The target is a BRCT domain-containing protein from Clostridium sardiniense: MENNICKNIFDGKVIVFTGTMRESISKMREIAVNYGAKTPKAVSTRTNLVVVGKNPGKKLTKARELRIDVISEDEFWEKLSL

The starting binder is an antibody Fv: VH: DVQLQESGPSLVKPSQTLSLTCSVTGDSGSPVVQSWIRKFPGNRLEYMGFVLFDGNTGYNPSLKSRISITRDTSKNQYYLDLNSVTTEDTATYYCANLAEGYWGQGTLVTVSA VL: DIVLTQSPATLSVTPGNSVSLSCRASQSVDDSLHWYQQKSHESPRLLIKYADERASGIPSRFSGSGSGTDFTLSINSVETEDFGMYFCQQRQKPIRTFGGGTKLEIK

Backbone model:
Amino acid sequence: MENNICKNIFDGKVIVFTGTMRESISKMREIAVNYGAKTPKAVSTRTNLVVVGKNPGKKLTKARELRIDVISEDEFWEKLSL
Amino acid sequence: DVQLQESGPSLVKPSQTLSLTCSVTGDSGSPVVQSWIRKFPGNRLEYMGFVLFDGNTGYNPSLKSRISITRDTSKNQYYLDLNSVTTEDTATYYCANLAEGYWGQGTLVTVSA
Amino acid sequence: DIVLTQSPATLSVTPGNSVSLSCRASQSVDDSLHWYQQKSHESPRLLIKYADERASGIPSRFSGSGSGTDFTLSINSVETEDFGMYFCQQRQKPIRTFGGGTKLEIK
């Protein structure tokens, strides 16, 4: 049975998505979950990664304050080999 | 604009393999993630598993090694195989793209001797 | 497994009145809790995504709230078309789970 769904790219990561992206944030969150991520809306000390689109607002500010890694939408897809 | 349609037999005998096809028409955009969900008599829903755009799968542990979800990207079709069925596998089977909110109409499969 | 417990199992209401449906998770699902409506002979229809976001085309009388383990679907001024089954679903883990459902019926 053992699933290999979440073994890989984001297993154990807490990822927050913010800003306007080409794909809907709902779709990106769903995909990230299938690769093992948790995708809460709020940035916190648990957050490992923030994925930003256009005009990310206060979530990006908080990520910088907490020194959380920030990547672009394109970098997110590159991690999935897209 | 996107349409999902389940197809396959409506009657399967115990111990056989239940095989269903999900045909997707319209442009849902890439990447695509497809799921299979079933609804038992009595309105209980069970998530069965998924296949990702890169071919990786995840299966509900309750189905153990009985389940296989595959795809043919050239036909835009997704397949469910459930081995060694019993009457407890009688259900309406749905394919769904949960990220986009698309569901097929569902197909009732009865497992009966 | 994340178990979702919905209550009540059946809720009887007169059209025009408001109702709240409960979903409780056995462990935190953060805000990854979704609500569906399923009428007889239809596929599930997504109502609320991520606890409080209405899906496209869903009337404003539907709203969701909660986080962590306790979640509520509210229907303000129930209409006759709203009767049917309501399910919650968690998407915190790759293998999603559903609640047992609440049947909303006419009083």

Numbering runs sequentially along each chain. Binder residues are marked heavy-chain or light-chain, and unmarked residues belong to the target.

At the site, the heavy chain meets a helical surface bearing Lys27, Ile31, Asn34 and Tyr35. Light-chain carboxylates pair with Arg29, Lys41 and Arg46, while light-chain arginines pair with Glu30. All structures and outcomes here are predictions, with no experimental measurements behind them. Each candidate is built on and compared with the baseline, the best design so far.

Does isoleucine in place of heavy-chain Pro31, with aspartate in place of heavy-chain Leu52, strengthen, weaken or preserve binding?

Prediction: Weakens it. The isoleucine loses proline's backbone hydrogen bond to Lys27 and its contact with Leu82. The aspartate hydrogen-bonds to Tyr35 but puts charge against nonpolar Ile31. Either change could be costly.

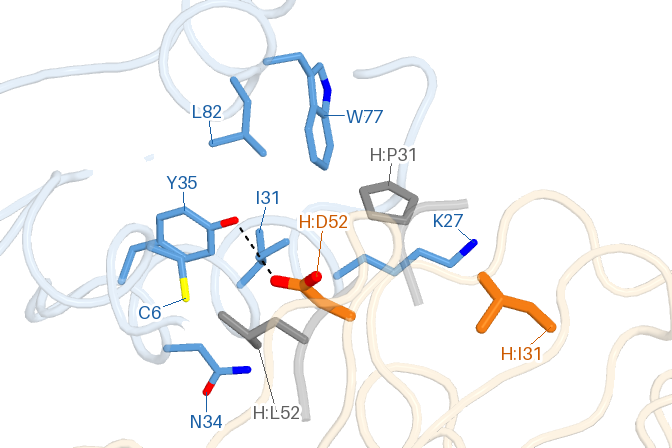
Heavy-chain Ile31 and Asp52 near target Lys27, Ile31 and Tyr35, with old side chains gray, new ones orange and target residues blue. Only one of the repeated predictions is pictured each time, with dashes for its possible hydrogen bonds; the discussion ignores those that don't recur across predictions.

With phenylalanine in place of light-chain Tyr50, does binding go down?

Prediction: Yes, it goes down. The ring still lies against Ser26 and Arg29, but the hydrogen bond to the Ser26 backbone disappears. A ring here may need its hydroxyl to suit these polar surroundings.

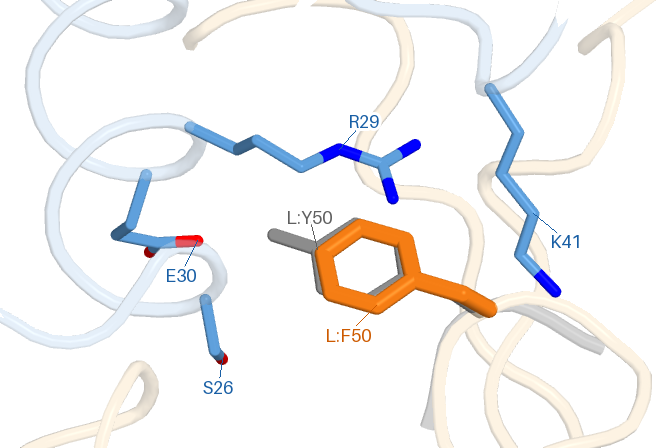
Phenylalanine in place of light-chain Tyr50, near Ser26 and Arg29.

If the binder carried threonine in place of light-chain Tyr50 and histidine in place of light-chain Arg96, would binding get stronger?

Prediction: Yes, it would, and this becomes the baseline. Threonine adds a hydrogen bond to Lys41. Histidine hydrogen-bonds to Glu30, which loses its salt bridges to light-chain Arg91 and Arg96. Neither substitution can take the credit alone.

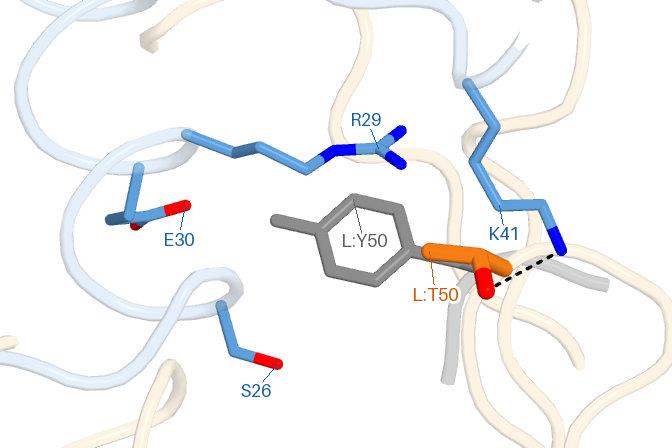
Threonine in place of light-chain Tyr50, near Arg29 and Lys41.

Would aspartate in place of heavy-chain Glu100, alanine in place of light-chain Arg91 and arginine in place of light-chain His96 leave the antibody binding any differently?

Prediction: Yes, more strongly, and all three carry forward. The shorter aspartate gives up a salt bridge to Lys27 but escapes the like charge of Glu23. Alanine removes a now mostly idle arginine, and the restored arginine hydrogen-bonds to Asn34. Elsewhere, heavy-chain Thr57 and Tyr59 pair backbone to backbone with the target's Cys6 and Asn4, which may contribute.

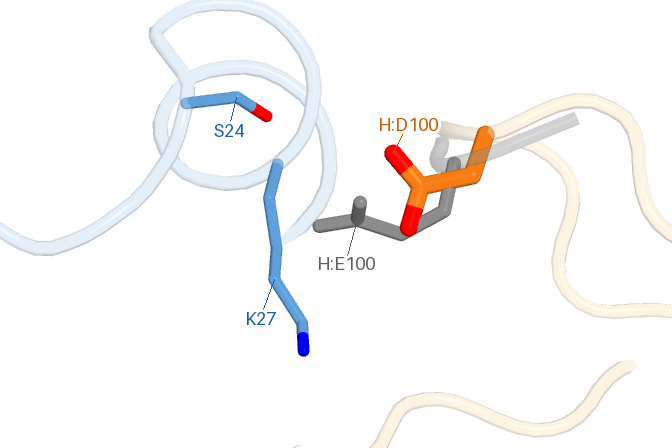
Aspartate in place of heavy-chain Glu100, near Ser24 and Lys27.

Does asparagine in place of heavy-chain Asp54, with tyrosine in place of light-chain Thr50, make a better, worse or equivalent binder?

Prediction: Equivalent, so the baseline stays. Asparagine forfeits a salt bridge to Lys7, while tyrosine trades hydrogen bonds with Lys41 for ones with Glu30 as the antibody shifts. The gains and losses may cancel.

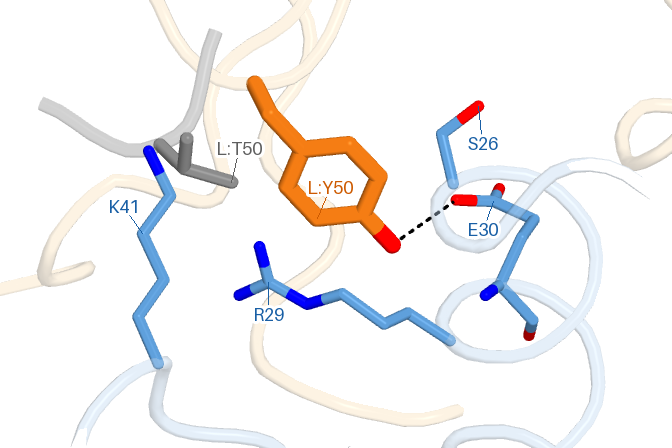
Tyrosine in place of light-chain Thr50, near Glu30 and Lys41.

Does tyrosine in place of light-chain Gln92 undermine what the baseline does well?

Prediction: No, it keeps pace, but is not retained. A glancing contact with Lys38 becomes packing and a backbone hydrogen bond, perhaps offset by losses elsewhere, including the bond from light-chain Ser32 to Arg29.

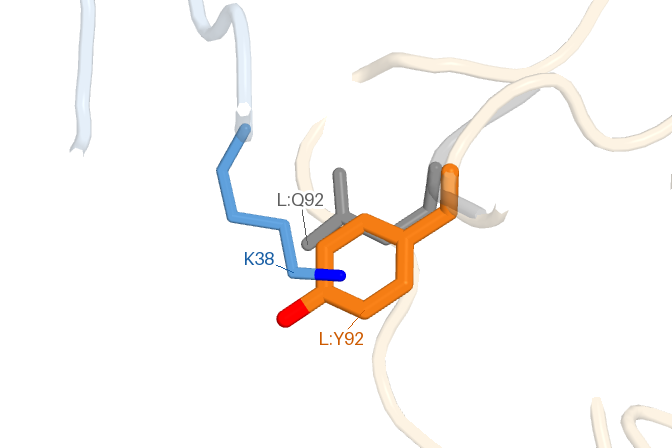
Tyrosine in place of light-chain Gln92, near Lys38.

Does threonine in place of light-chain Lys93 strengthen, weaken or preserve binding?

Prediction: Preserves it, and the baseline stands. Both side chains only graze the target around Val33, so little seems to depend on them.

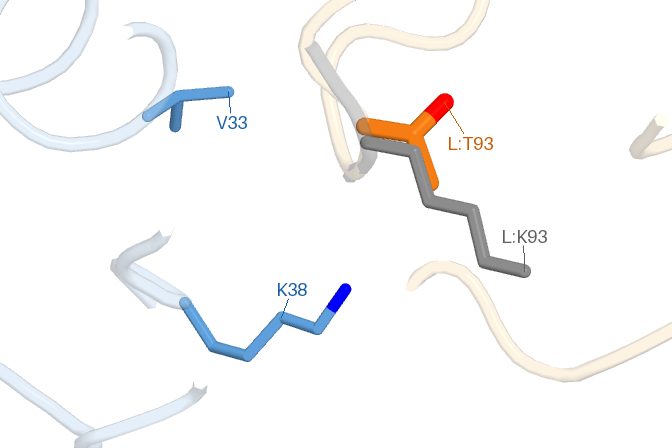
Threonine in place of light-chain Lys93, near target Val33 and Lys38.

With glycine in place of heavy-chain Leu98 and glutamate in place of light-chain Ile95, does binding fall?

Prediction: Yes, it falls. Glutamate reaches Met1, but heavy-chain contacts with Asn4, Ile5 and Lys7 disappear. Glycine, like the leucine, hardly meets Glu30, though it may loosen its own loop.

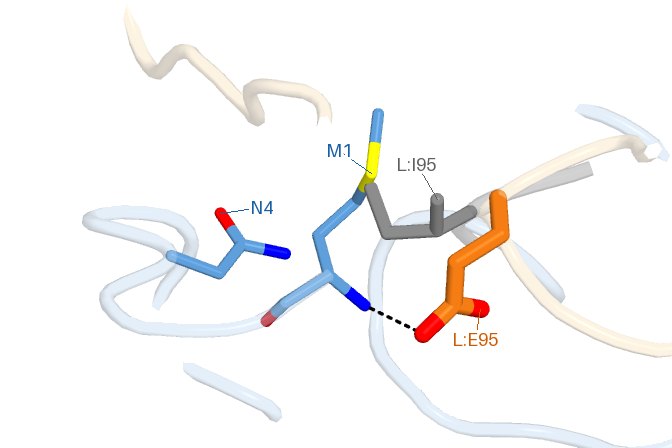
Glutamate in place of light-chain Ile95, near Met1 and Asn4.

If the binder carried leucine in place of light-chain Asp52, would binding get stronger?

Prediction: No, it would weaken instead. The salt bridge to Lys41 goes, leucine finds no lasting partner, and the antibody shifts. This lone substitution suggests that the charge pair helps anchor the light chain.

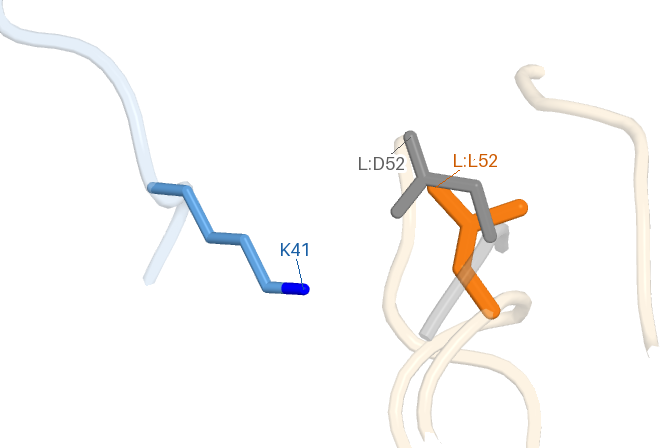
Leucine in place of light-chain Asp52, near Lys41.

Would serine in place of light-chain Asp52 and leucine in place of light-chain Ala91 leave the antibody binding any differently?

Prediction: Yes, far more weakly. Serine reduces the Lys41 salt bridge to a hydrogen bond. Leucine adds bulk against the target's Glu30 and Val33, and heavy-chain contacts with Asn4 and Ile5 vanish. Lost charge and crowding are both plausible causes.

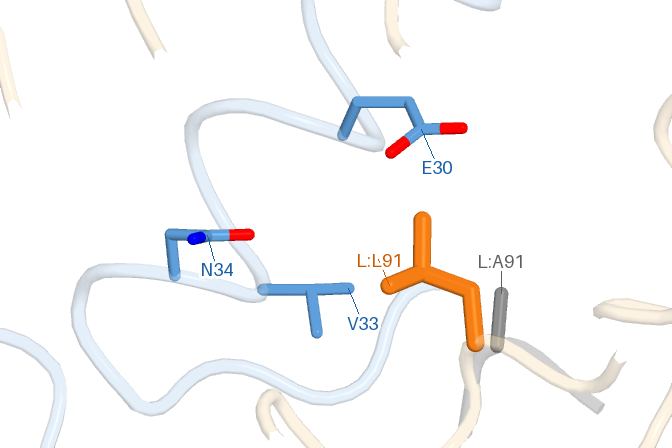
Leucine in place of light-chain Ala91, near target Glu30 and Val33.

Is the binder better, worse or equivalent with leucine in place of heavy-chain Phe50, valine in place of heavy-chain Leu98 and methionine in place of light-chain Asp30?

Prediction: Far worse. The new leucine misses Ile5, which the ring reaches, and methionine exchanges the Arg46 salt bridge for packing against Val14 and Lys38. Valine scarcely contacts the target, although an indirect effect remains possible.

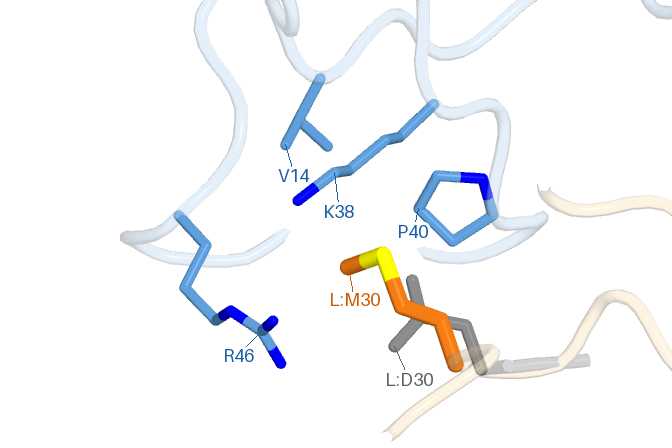
Methionine in place of light-chain Asp30, near Lys38, Pro40 and Arg46.

Does threonine in place of heavy-chain Val33 undermine the baseline?

Prediction: No, it keeps pace without replacing it. The hydroxyl adds hydrogen bonds to Glu30 and Asn34, which may only repay the cost of taking polar groups out of water.

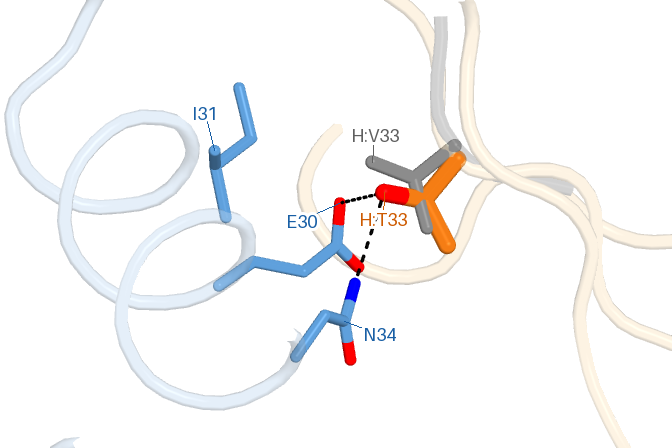
Threonine in place of heavy-chain Val33, near Glu30 and Asn34.

Is binding strengthened, weakened or preserved by tryptophan in place of both heavy-chain Asn56 and light-chain Asp31, plus histidine in place of light-chain Ile95?

Prediction: Greatly weakened. The complex cannot be modelled reliably, so the new contacts are unknown. In the baseline, the asparagine hydrogen-bonds to the backbone of Cys6, Lys7 and Asn34, and the aspartate pairs with Arg29. Bulky rings may fit neither role.

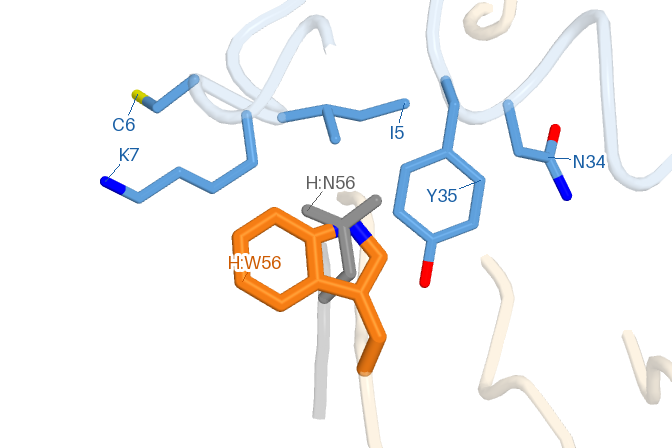
Tryptophan in place of heavy-chain Asn56, shown with Cys6, Lys7 and Asn34.

With phenylalanine in place of heavy-chain Tyr59 and arginine in place of light-chain Thr50, does binding drop?

Prediction: Yes, it drops. Arginine hydrogen-bonds to the Thr39 backbone but sits close to Arg29, probably repelling it. The backbone bond from heavy-chain position 59 to Asn4 also goes, so the blame may be shared.

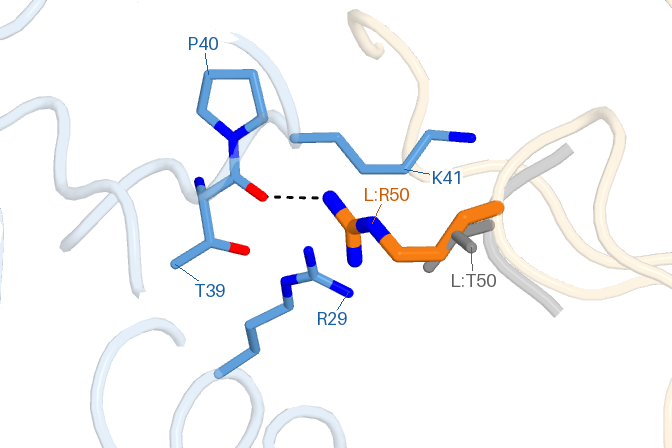
Arginine in place of light-chain Thr50, near Arg29 and Thr39.

If the binder carried phenylalanine in place of heavy-chain Leu52 and tyrosine in place of light-chain Thr50, would binding get stronger?

Prediction: No, it would stay about the same, and neither is kept. The rings add contacts with Ile31 and Ser26 respectively, perhaps balanced by lost heavy-chain packing against Ile5 and Lys7.

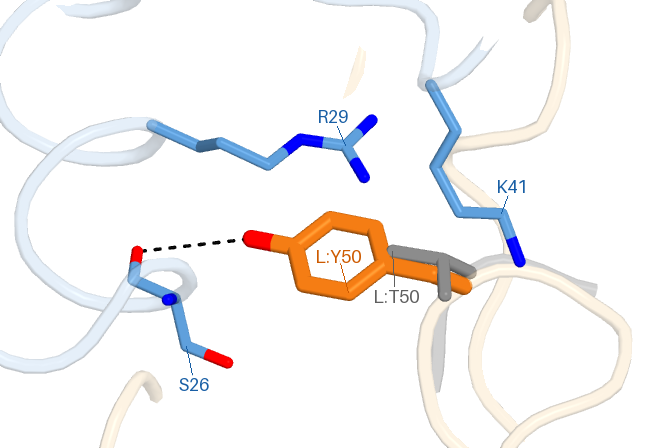
Tyrosine in place of light-chain Thr50, near Ser26, Arg29 and Lys41.

Would tryptophan in place of heavy-chain Phe53 and serine in place of light-chain Asp31 leave the antibody binding any differently?

Prediction: Yes, far more weakly. Tryptophan settles against Tyr35, Leu80 and Leu82, but serine loses the salt bridge to Arg29 and the hydrogen bond to the Lys41 backbone. Those losses are a likely cause, though not isolated here.

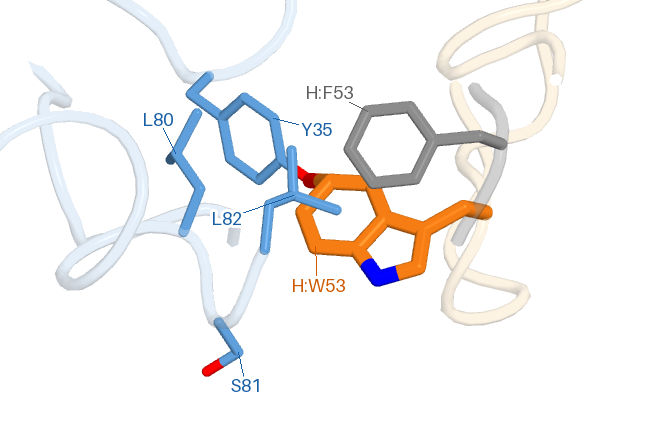
Tryptophan in place of heavy-chain Phe53, near Tyr35, Leu80 and Leu82.

Does asparagine in place of light-chain Thr50 make a better, worse or equivalent binder?

Prediction: Better, and it becomes the baseline. The side-chain hydrogen bond moves from Lys41 to Arg29, while the backbone bond to Lys41 remains. A neutral amide plausibly suits Arg29 by accepting a hydrogen bond without repulsion. Heavy-chain contacts also rearrange, but similar changes occur in losing candidates.

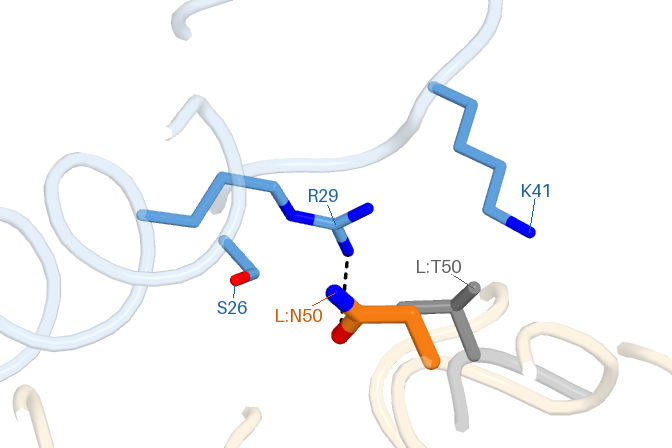
Asparagine in place of light-chain Thr50, near Arg29 and Lys41.

Do asparagine in place of heavy-chain Val33, valine in place of light-chain Ser32 and tyrosine in place of light-chain Asn50 undermine the baseline?

Prediction: Yes, severely. Both light-chain substitutions remove hydrogen bonds to Arg29, and the heavy-chain one loses packing against Asn34. Depriving Arg29 of polar partners probably contributes.

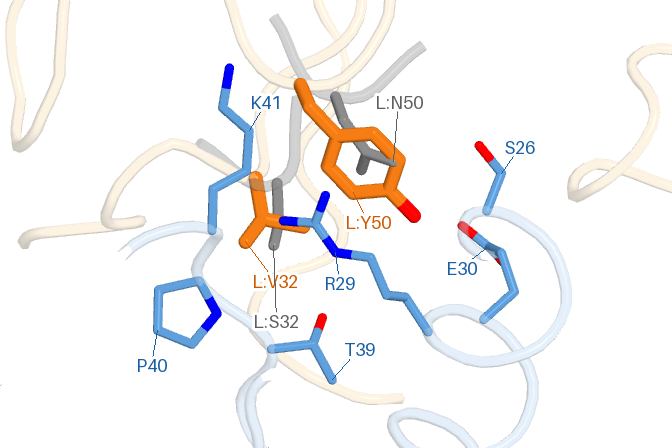
Light-chain Tyr50 and Val32 replacing asparagine and serine, near Arg29 and Lys41.

The best design overall is predicted to bind far better than the start, with a confidently modelled interface. It carries aspartate in place of heavy-chain Glu100, asparagine in place of light-chain Tyr50 and alanine in place of light-chain Arg91: VH: DVQLQESGPSLVKPSQTLSLTCSVTGDSGSPVVQSWIRKFPGNRLEYMGFVLFDGNTGYNPSLKSRISITRDTSKNQYYLDLNSVTTEDTATYYCANLADGYWGQGTLVTVSA VL: DIVLTQSPATLSVTPGNSVSLSCRASQSVDDSLHWYQQKSHESPRLLIKNADERASGIPSRFSGSGSGTDFTLSINSVETEDFGMYFCQQAQKPIRTFGGGTKLEIK

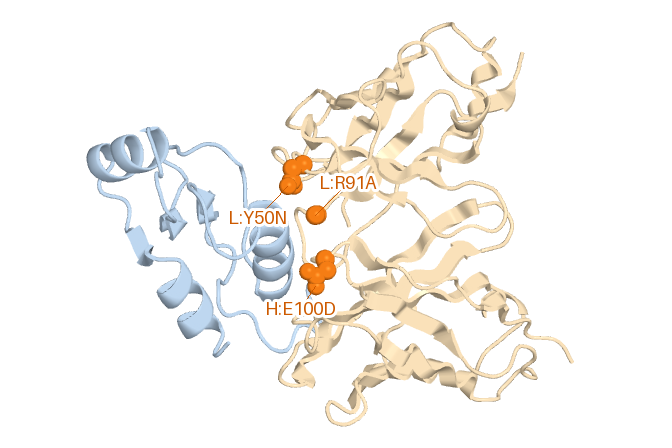
The final complex, with the target pale blue, the binder pale orange and side chains that differ from the start as orange spheres.

The predictions favor an acidic, polar light chain facing the target's basic patch: light-chain Asp30 for Arg46, light-chain Asp31 for Arg29, and light-chain Asp52 and Glu53 for Lys41. Of these, only light-chain Asp52 is tested alone. Arg29 also appears to prefer small hydrogen-bonding partners, light-chain Ser32 and Asn50. Light-chain Arg96 engages Glu30 and Asn34, while light-chain position 91 stays small.

On the other side, the favored design uses hydrophobic heavy-chain Phe50 against Ile5 and heavy-chain Leu52 against Tyr35, with compact heavy-chain Asn56 beside Cys6. Heavy-chain Asp54 and Asp100 pair with Lys7 and Lys27, and heavy-chain Thr57 and Tyr59 bond through their backbones to the target's N-terminal stretch.

The predictions argue against removing the light-chain carboxylates, placing positive charge beside Arg29, or putting large rings where small polar residues meet the target's backbone. Extra contacts alone often bring no predicted gain, so weigh each against what it displaces.